# Mutations in a nanobody designed against a Thermaceae ester cyclase

The target is an ester cyclase from Thermaceae.

Target sequence: MSEANKTIFRRFVDEVINRGDLGAVDELLAPSYHQHDPLIPGLPGGREGAKQLFALLHAGFPDLSVTLEDLVAEGERVAARSRWRGTHRGEFLGIRPTDQVIDFENLELVRIRQGQILKHWGLSRISSILQHLGSAQPT

Starting nanobody: QLQLVESGGGLVQAGGSLRLSCTASGSASAMGWFRQGPGKEREFVAVIFLGGGEPYYVDSVKGRFTISRDNAKNTLYLQMNSLKSEDTAVYYCAAFDYLLGLKKYWGKGTRVTVSS

In silico complex, binder last:
Amino acid sequence: MSEANKTIFRRFVDEVINRGDLGAVDELLAPSYHQHDPLIPGLPGGREGAKQLFALLHAGFPDLSVTLEDLVAEGERVAARSRWRGTHRGEFLGIRPTDQVIDFENLELVRIRQGQILKHWGLSRISSILQHLGSAQPT
Amino acid sequence: QLQLVESGGGLVQAGGSLRLSCTASGSASAMGWFRQGPGKEREFVAVIFLGGGEPYYVDSVKGRFTISRDNAKNTLYLQMNSLKSEDTAVYYCAAFDYLLGLKKYWGKGTRVTVSS
Repeated sequence: MSEANKTIFRRFVDEVINRGDLGAVDELLAPSYHQHDPLIPGLPGGREGAKQLFALLHAGFPDLSVTLEDLVAEGERVAARSRWRGTHRGEFLGIRPTDQVIDFENLELVRIRQGQILKHWGLSRISSILQHLGSAQPT
Repeated sequence: QLQLVESGGGLVQAGGSLRLSCTASGSASAMGWFRQGPGKEREFVAVIFLGGGEPYYVDSVKGRFTISRDNAKNTLYLQMNSLKSEDTAVYYCAAFDYLLGLKKYWGKGTRVTVSS
């Protein structure tokens, strides 16, 4: 049960986030999926919002990569400490590529039932990304 | 097509203040200000998300500039205080709609000149 739930979360990170396979959202996220802490304010809270989020992130950061640093599970809950990295090589929210590296940690909690993620909470906000892009690059 | 019209630019002495306005012909997911200084690329200044959350600013303007909006009027504001010569630029209003990919709209800009 707990190991199977960890495997679901690892698949989400690998297939959706790291590989950009947005079709996997419909397999891994439940129809009732809800994001309680949207990284980009104003995105829809359900599956479609998750697809929109990762499409935007991959457009701005084609090399986006998340590493799971810690992963624990109890019952339906999986908690993760994750490291997010990418290079700003595409346009993101109107900001032209800066070649700046984003590098931040997130703490995440999900609820999983019947092999699908129902709910997500996370601590990171859009400021975790924008703060890397907000300074002129010293050269 | 979303139309954006900026106003409020002008000449001001260093340490002074200006307030920019941008009226939008419709709604968007986020709105923001960008600027292009002499001989420079257009750079990000501030953004506000119409769905909520705190505004975000580039480091060089934090504490001096305040972005706000009037939802009923579809109008975006940028209050610029403690202006520096480095703030001299053409300021552009921008709007973003991230449904079905990213759609971007730009105003024609309003010039701000900060004299020392």

All structures and binding outcomes described here come from computation, and none has been measured.

## 1. Y56->N + F96->H

The starting nanobody is the first template, the design on which mutations are made. Its Y56 lies against target L130 and Q131 and hydrogen-bonds to their backbone, while its F96 rests on target L93 and G94. Replacing both is expected to reduce affinity. No reliable pose emerges, perhaps because both positions become more polar, but their effects cannot be separated.

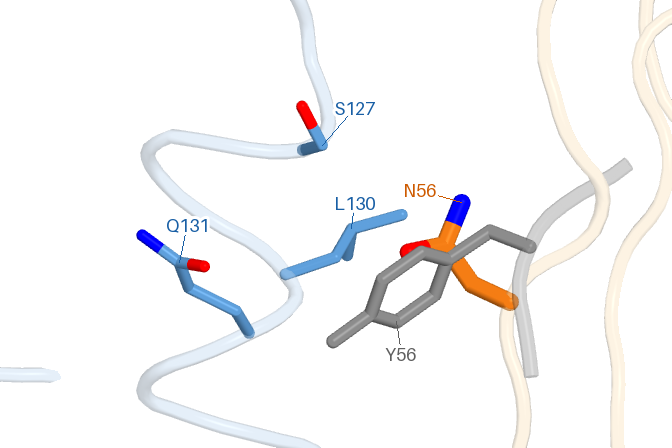
Y56->N beside target S127, L130 and Q131, with the old side chain gray, the new one orange and target residues blue. Throughout, dashed lines are the polar contacts of just the one model drawn; the description keeps to bonds found in a majority of the models.

## 2. G52->R

Binder G52 only grazes target P41. Arginine here is predicted to be damaging. The complex cannot be modelled with confidence, possibly because the site lacks room for a long side chain or needs glycine's backbone freedom.

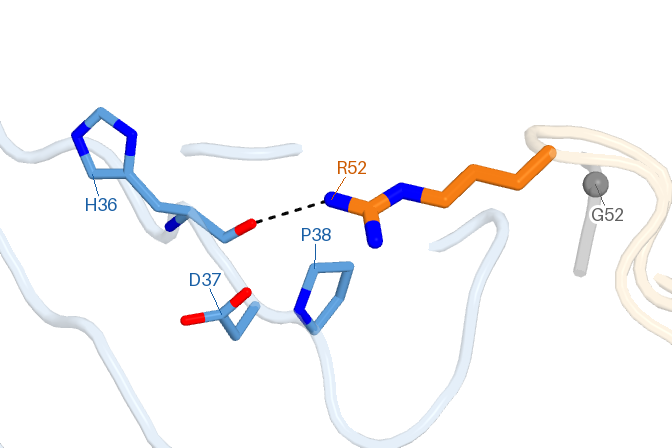
G52->R near target H36, D37 and P38.

## 3. S29->N + K104->T

Binder S29 has no consistent partner, whereas binder K104 forms a salt bridge with target E91. The double mutant is expected to be a stronger binder and becomes the template.

The new asparagine brushes target G42, and the threonine brushes E91. Binder Y98 exchanges target L93 for G42, binder W106 reaches target G94, and the salt bridge between binder E41 and target R96 disappears. Neither salt bridge seems essential, but the contacts do not clearly explain the gain or assign it to either mutation.

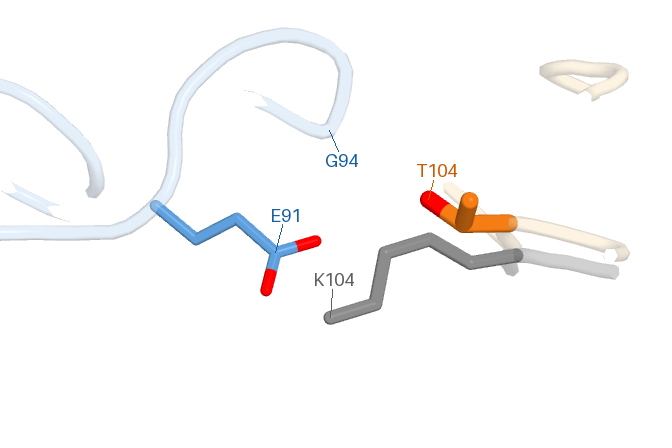
K104->T beside target E91 and G94.

## 4. Y98->V

Binder Y98 lies along target I40, G42 and L43. Valine is expected to reduce affinity sharply. The mutant has no dependable pose, suggesting that a short side chain cannot cover this target loop as the aromatic ring does.

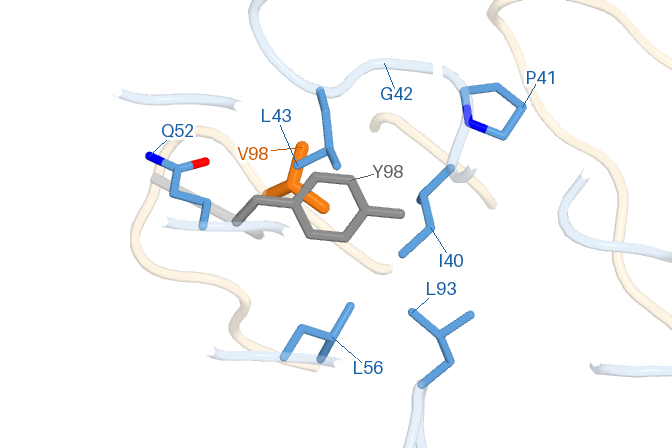
Y98->V among target I40 to L43, Q52, L56 and L93.

## 5. F96->W

This mutation enlarges the binder ring that sits against target L93 and G94. A weaker binder is expected. Tryptophan keeps the L93 contact but loses G94, so its extra bulk probably fits this loop less well.

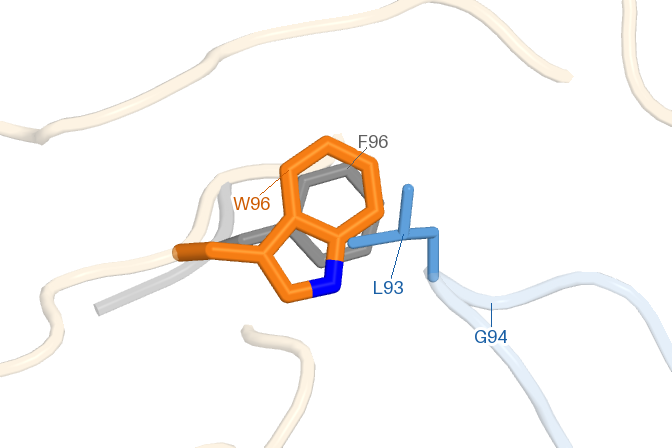
F96->W next to target L93 and G94.

## 6. Y56->L + T104->H

In the template, Y56 contacts target S127, L130 and Q131, hydrogen-bonding to the backbone of the latter two, and binder T104 just reaches target E91. Together the mutations are predicted to be severely damaging. The binding mode becomes uncertain. Leucine cannot make the tyrosine's hydrogen bonds, but its shape or the histidine could equally be responsible.

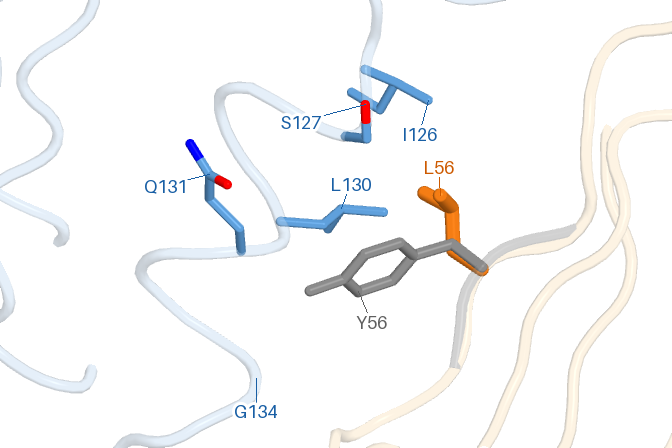
Y56->L overlaid on the template's pose, with target I126, S127, L130, Q131 and G134.

## 7. F96->T

Threonine replaces the binder phenylalanine that covers target L93 and G94. The mutant is expected to be a much weaker binder. It adopts no convincing pose, and threonine is plausibly too small and polar to partner the target leucine.

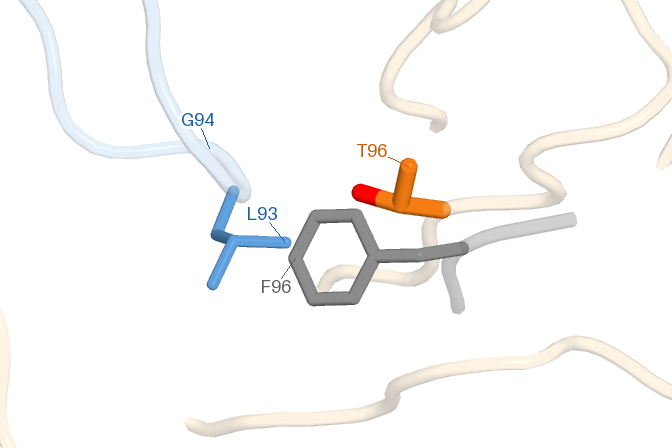
F96->T next to target L93 and G94.

## 8. F49->V

Binder F49 touches target P41, L93 and I126, linking two loops and a helix. Valine is predicted to be highly damaging. The nanobody can no longer be placed reliably, probably because the shorter side chain cannot span these separate segments.

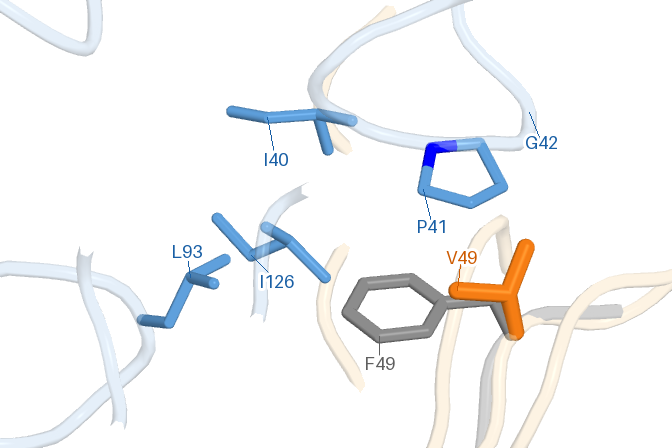
F49->V overlaid on the template's pose, with target I40, P41, G42, L93 and I126.

## 9. G51->A

Binder G51 makes only glancing contact with target G42. Adding a methyl group is expected to enhance affinity, and the mutation is carried forward. The alanine settles against target P41, while binder Y56 loses touch with target S127. The gain likely comes from burying a little more nonpolar surface against the proline ring.

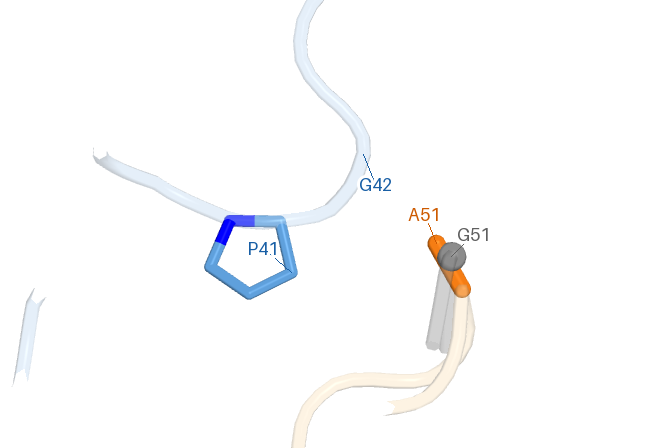
G51->A beside target P41 and G42.

## 10. Y98->L + G101->K

Binder Y98 rests on target I40, G42 and L43 and hydrogen-bonds to the backbone of target P41, while binder G101 has no lasting contact. The pair is expected to reduce affinity greatly. No trustworthy pose is found. Loss of the ring and hydroxyl would agree with the result for Y98->V, although the lysine may also contribute.

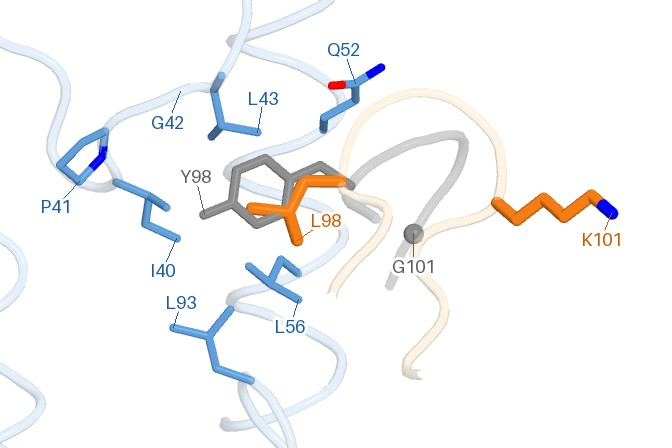
Y98->L + G101->K with target I40 to L43, Q52, L56 and L93.

## 11. Y56->V

Binder Y56 still contacts target L130 and Q131 and hydrogen-bonds to their backbone. Valine is predicted to be advantageous and enters the template.

The pose shifts, with the valine against target S127 and L130. Binder F44 gains target L130, and binder D59 meets target Q131, forming a hydrogen bond between their backbones, though binder F49 loses target L93. The compact side chain apparently lets neighbouring residues approach this helix, outweighing the tyrosine's lost bonds.

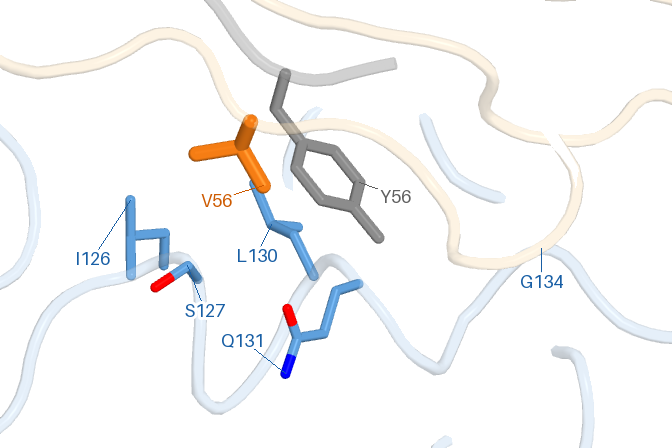
Y56->V beside target I126, S127, L130, Q131 and G134.

## 12. F96->I

In the shifted pose, binder F96 rests on target L93 alone. With isoleucine, the nanobody is expected to be a stronger binder, and it becomes the template.

I96 keeps that contact. Binder A51, Y98 and L99 gain contacts with target P41, L93 and L43 respectively, while binder Y98, L102 and W106 give up target G42, L56 and G94. Given the tryptophan and threonine results, a medium-sized, fully hydrophobic side chain seems to suit the site, perhaps by letting nearby residues settle.

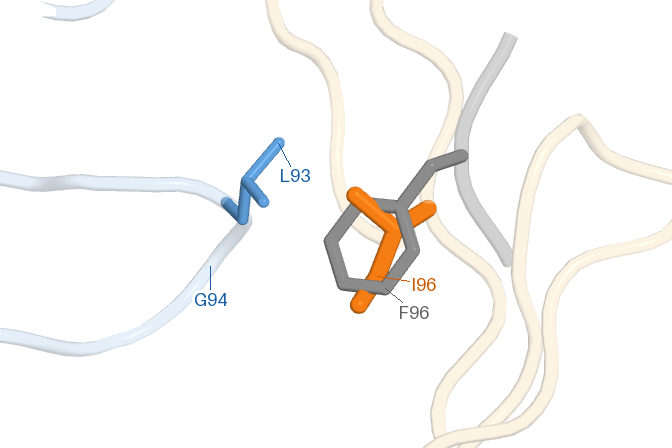
F96->I next to target L93 and G94.

## 13. L50->V + L99->D

Binder L50 has no regular target partner, but binder L99 lies against target L43 and hydrogen-bonds through its backbone to target Q52. The combination is predicted to be very damaging.

Neither new residue holds a contact. Binder Y98 trades target L93 for G42, and binder L102 trades target E91 and L93 for L56. A charge beside hydrophobic L43 is a plausible cause, though this mutant does not isolate it.

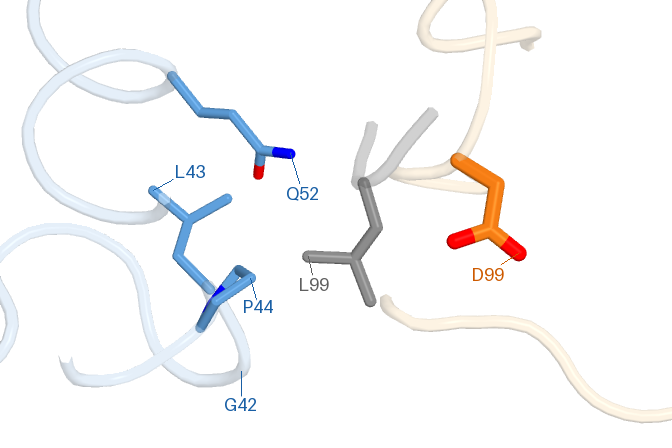
L99->D near target G42, L43, P44 and Q52.

## 14. V56->Y

Tyrosine returns in place of binder V56, which touches target S127 and L130. The reversion is expected to reduce affinity substantially.

The tyrosine regains its hydrogen bonds to the backbone of target L130 and Q131, and binder T104 gains one to target E91. However, binder F44 leaves target L130, and binder D59 loses its hydrogen bonds to target Q131 and H132. The large ring appears to make its own contacts at the expense of more valuable ones nearby.

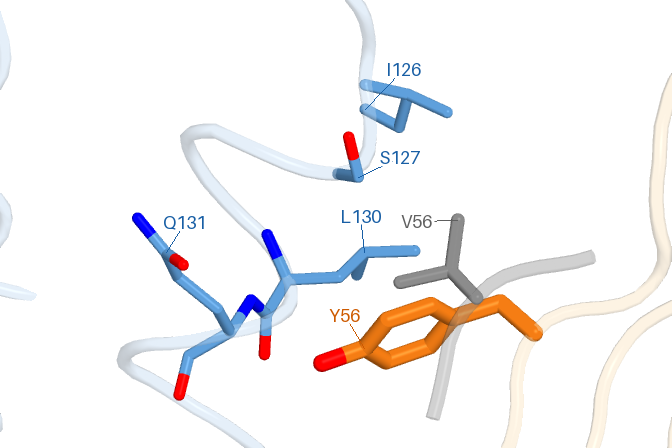
V56->Y beside target I126, S127, L130 and Q131.

## 15. V56->Y + L102->G

The same reversion, beside target S127 and L130, is paired with removal of the binder leucine side chain that contacts target E91 and L93. A far weaker binder is expected.

Tyrosine again bonds to the target backbone, and binder F44 and D59 suffer the same losses. The glycine makes no stable contact, while binder L99 picks up target P44. Because the reversion alone is so costly, the contribution of L102 remains unclear.

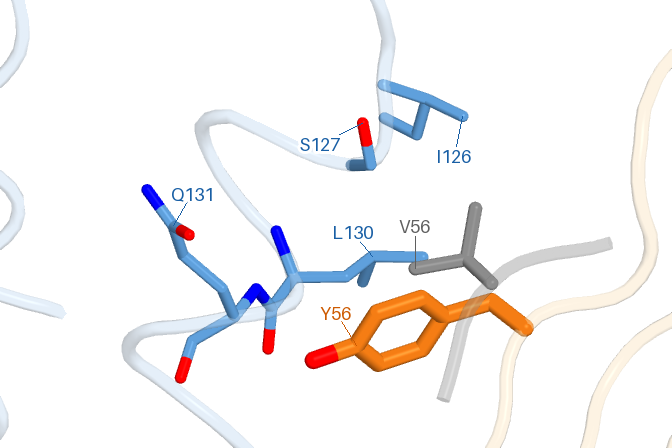
V56->Y in the double mutant, with target I126, S127, L130 and Q131.

## 16. L100->S

Binder L100 makes no persistent contact with the target. Serine is predicted to be tolerated, with essentially no change, and the template keeps its leucine. The serine is likewise unengaged, which probably explains the result. The salt bridge between binder E41 and target R96 returns without evident benefit.

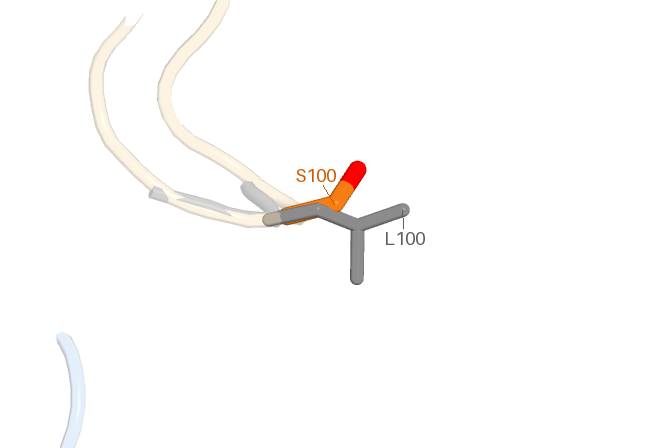
L100->S, with no target residue close enough to be drawn.

## 17. L99->D

Aspartate alone now replaces binder L99, the partner of target L43 and Q52. The mutation is predicted to be damaging.

Both contacts vanish. Binder Y98 again moves from target L93 to G42, and binder L102 from target E91 to L56. A carboxylate is probably ill suited to this nonpolar patch. The penalty is smaller than for L50->V + L99->D, suggesting that binder L50 matters indirectly, at least alongside the aspartate.

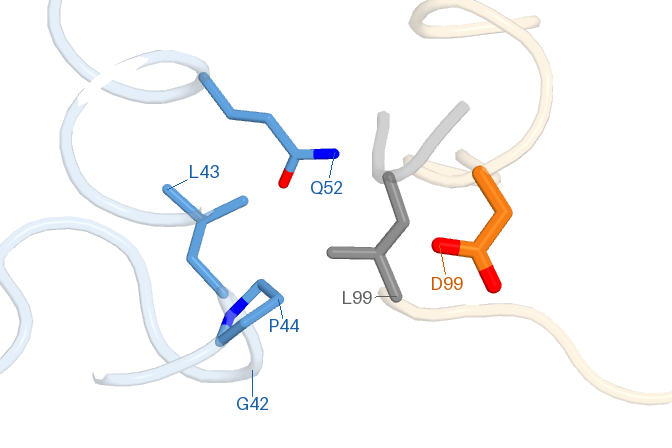
L99->D as a single mutation, near target G42, L43, P44 and Q52.

## The final design and what the target favors

The best design is mutant 12, which carries S29->N + G51->A + Y56->V + F96->I + K104->T. Its interface is modelled confidently, and it is expected to be a much stronger binder than the starting nanobody.

Final sequence: QLQLVESGGGLVQAGGSLRLSCTASGSANAMGWFRQGPGKEREFVAVIFLAGGEPVYVDSVKGRFTISRDNAKNTLYLQMNSLKSEDTAVYYCAAIDYLLGLKTYWGKGTRVTVSS

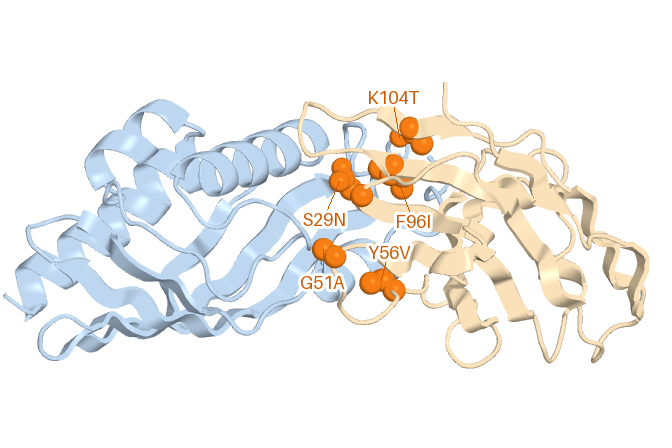
The final complex, with the target pale blue, the binder pale orange and side chains that differ from the start as orange spheres.

The predictions favor a largely hydrophobic interface with closely matched side-chain sizes. At the target loop from I40 to L43, they favor aromatic binder residues at 49 and 98, alanine at 51 and leucine at 99. Around target L93 to I95, isoleucine is the best residue tried at binder position 96, accompanied by binder F34, F44 and L102. At the target helix bearing L130, a compact valine at binder position 56 is preferred, apparently because it lets binder F44 make contact and binder D59 form hydrogen bonds.

The predictions disfavor valine at binder positions 49 and 98, tryptophan or threonine at 96, arginine at 52, aspartate at 99 and a return to tyrosine at 56. Binder position 100 accepts serine, and the starting salt bridges appear dispensable.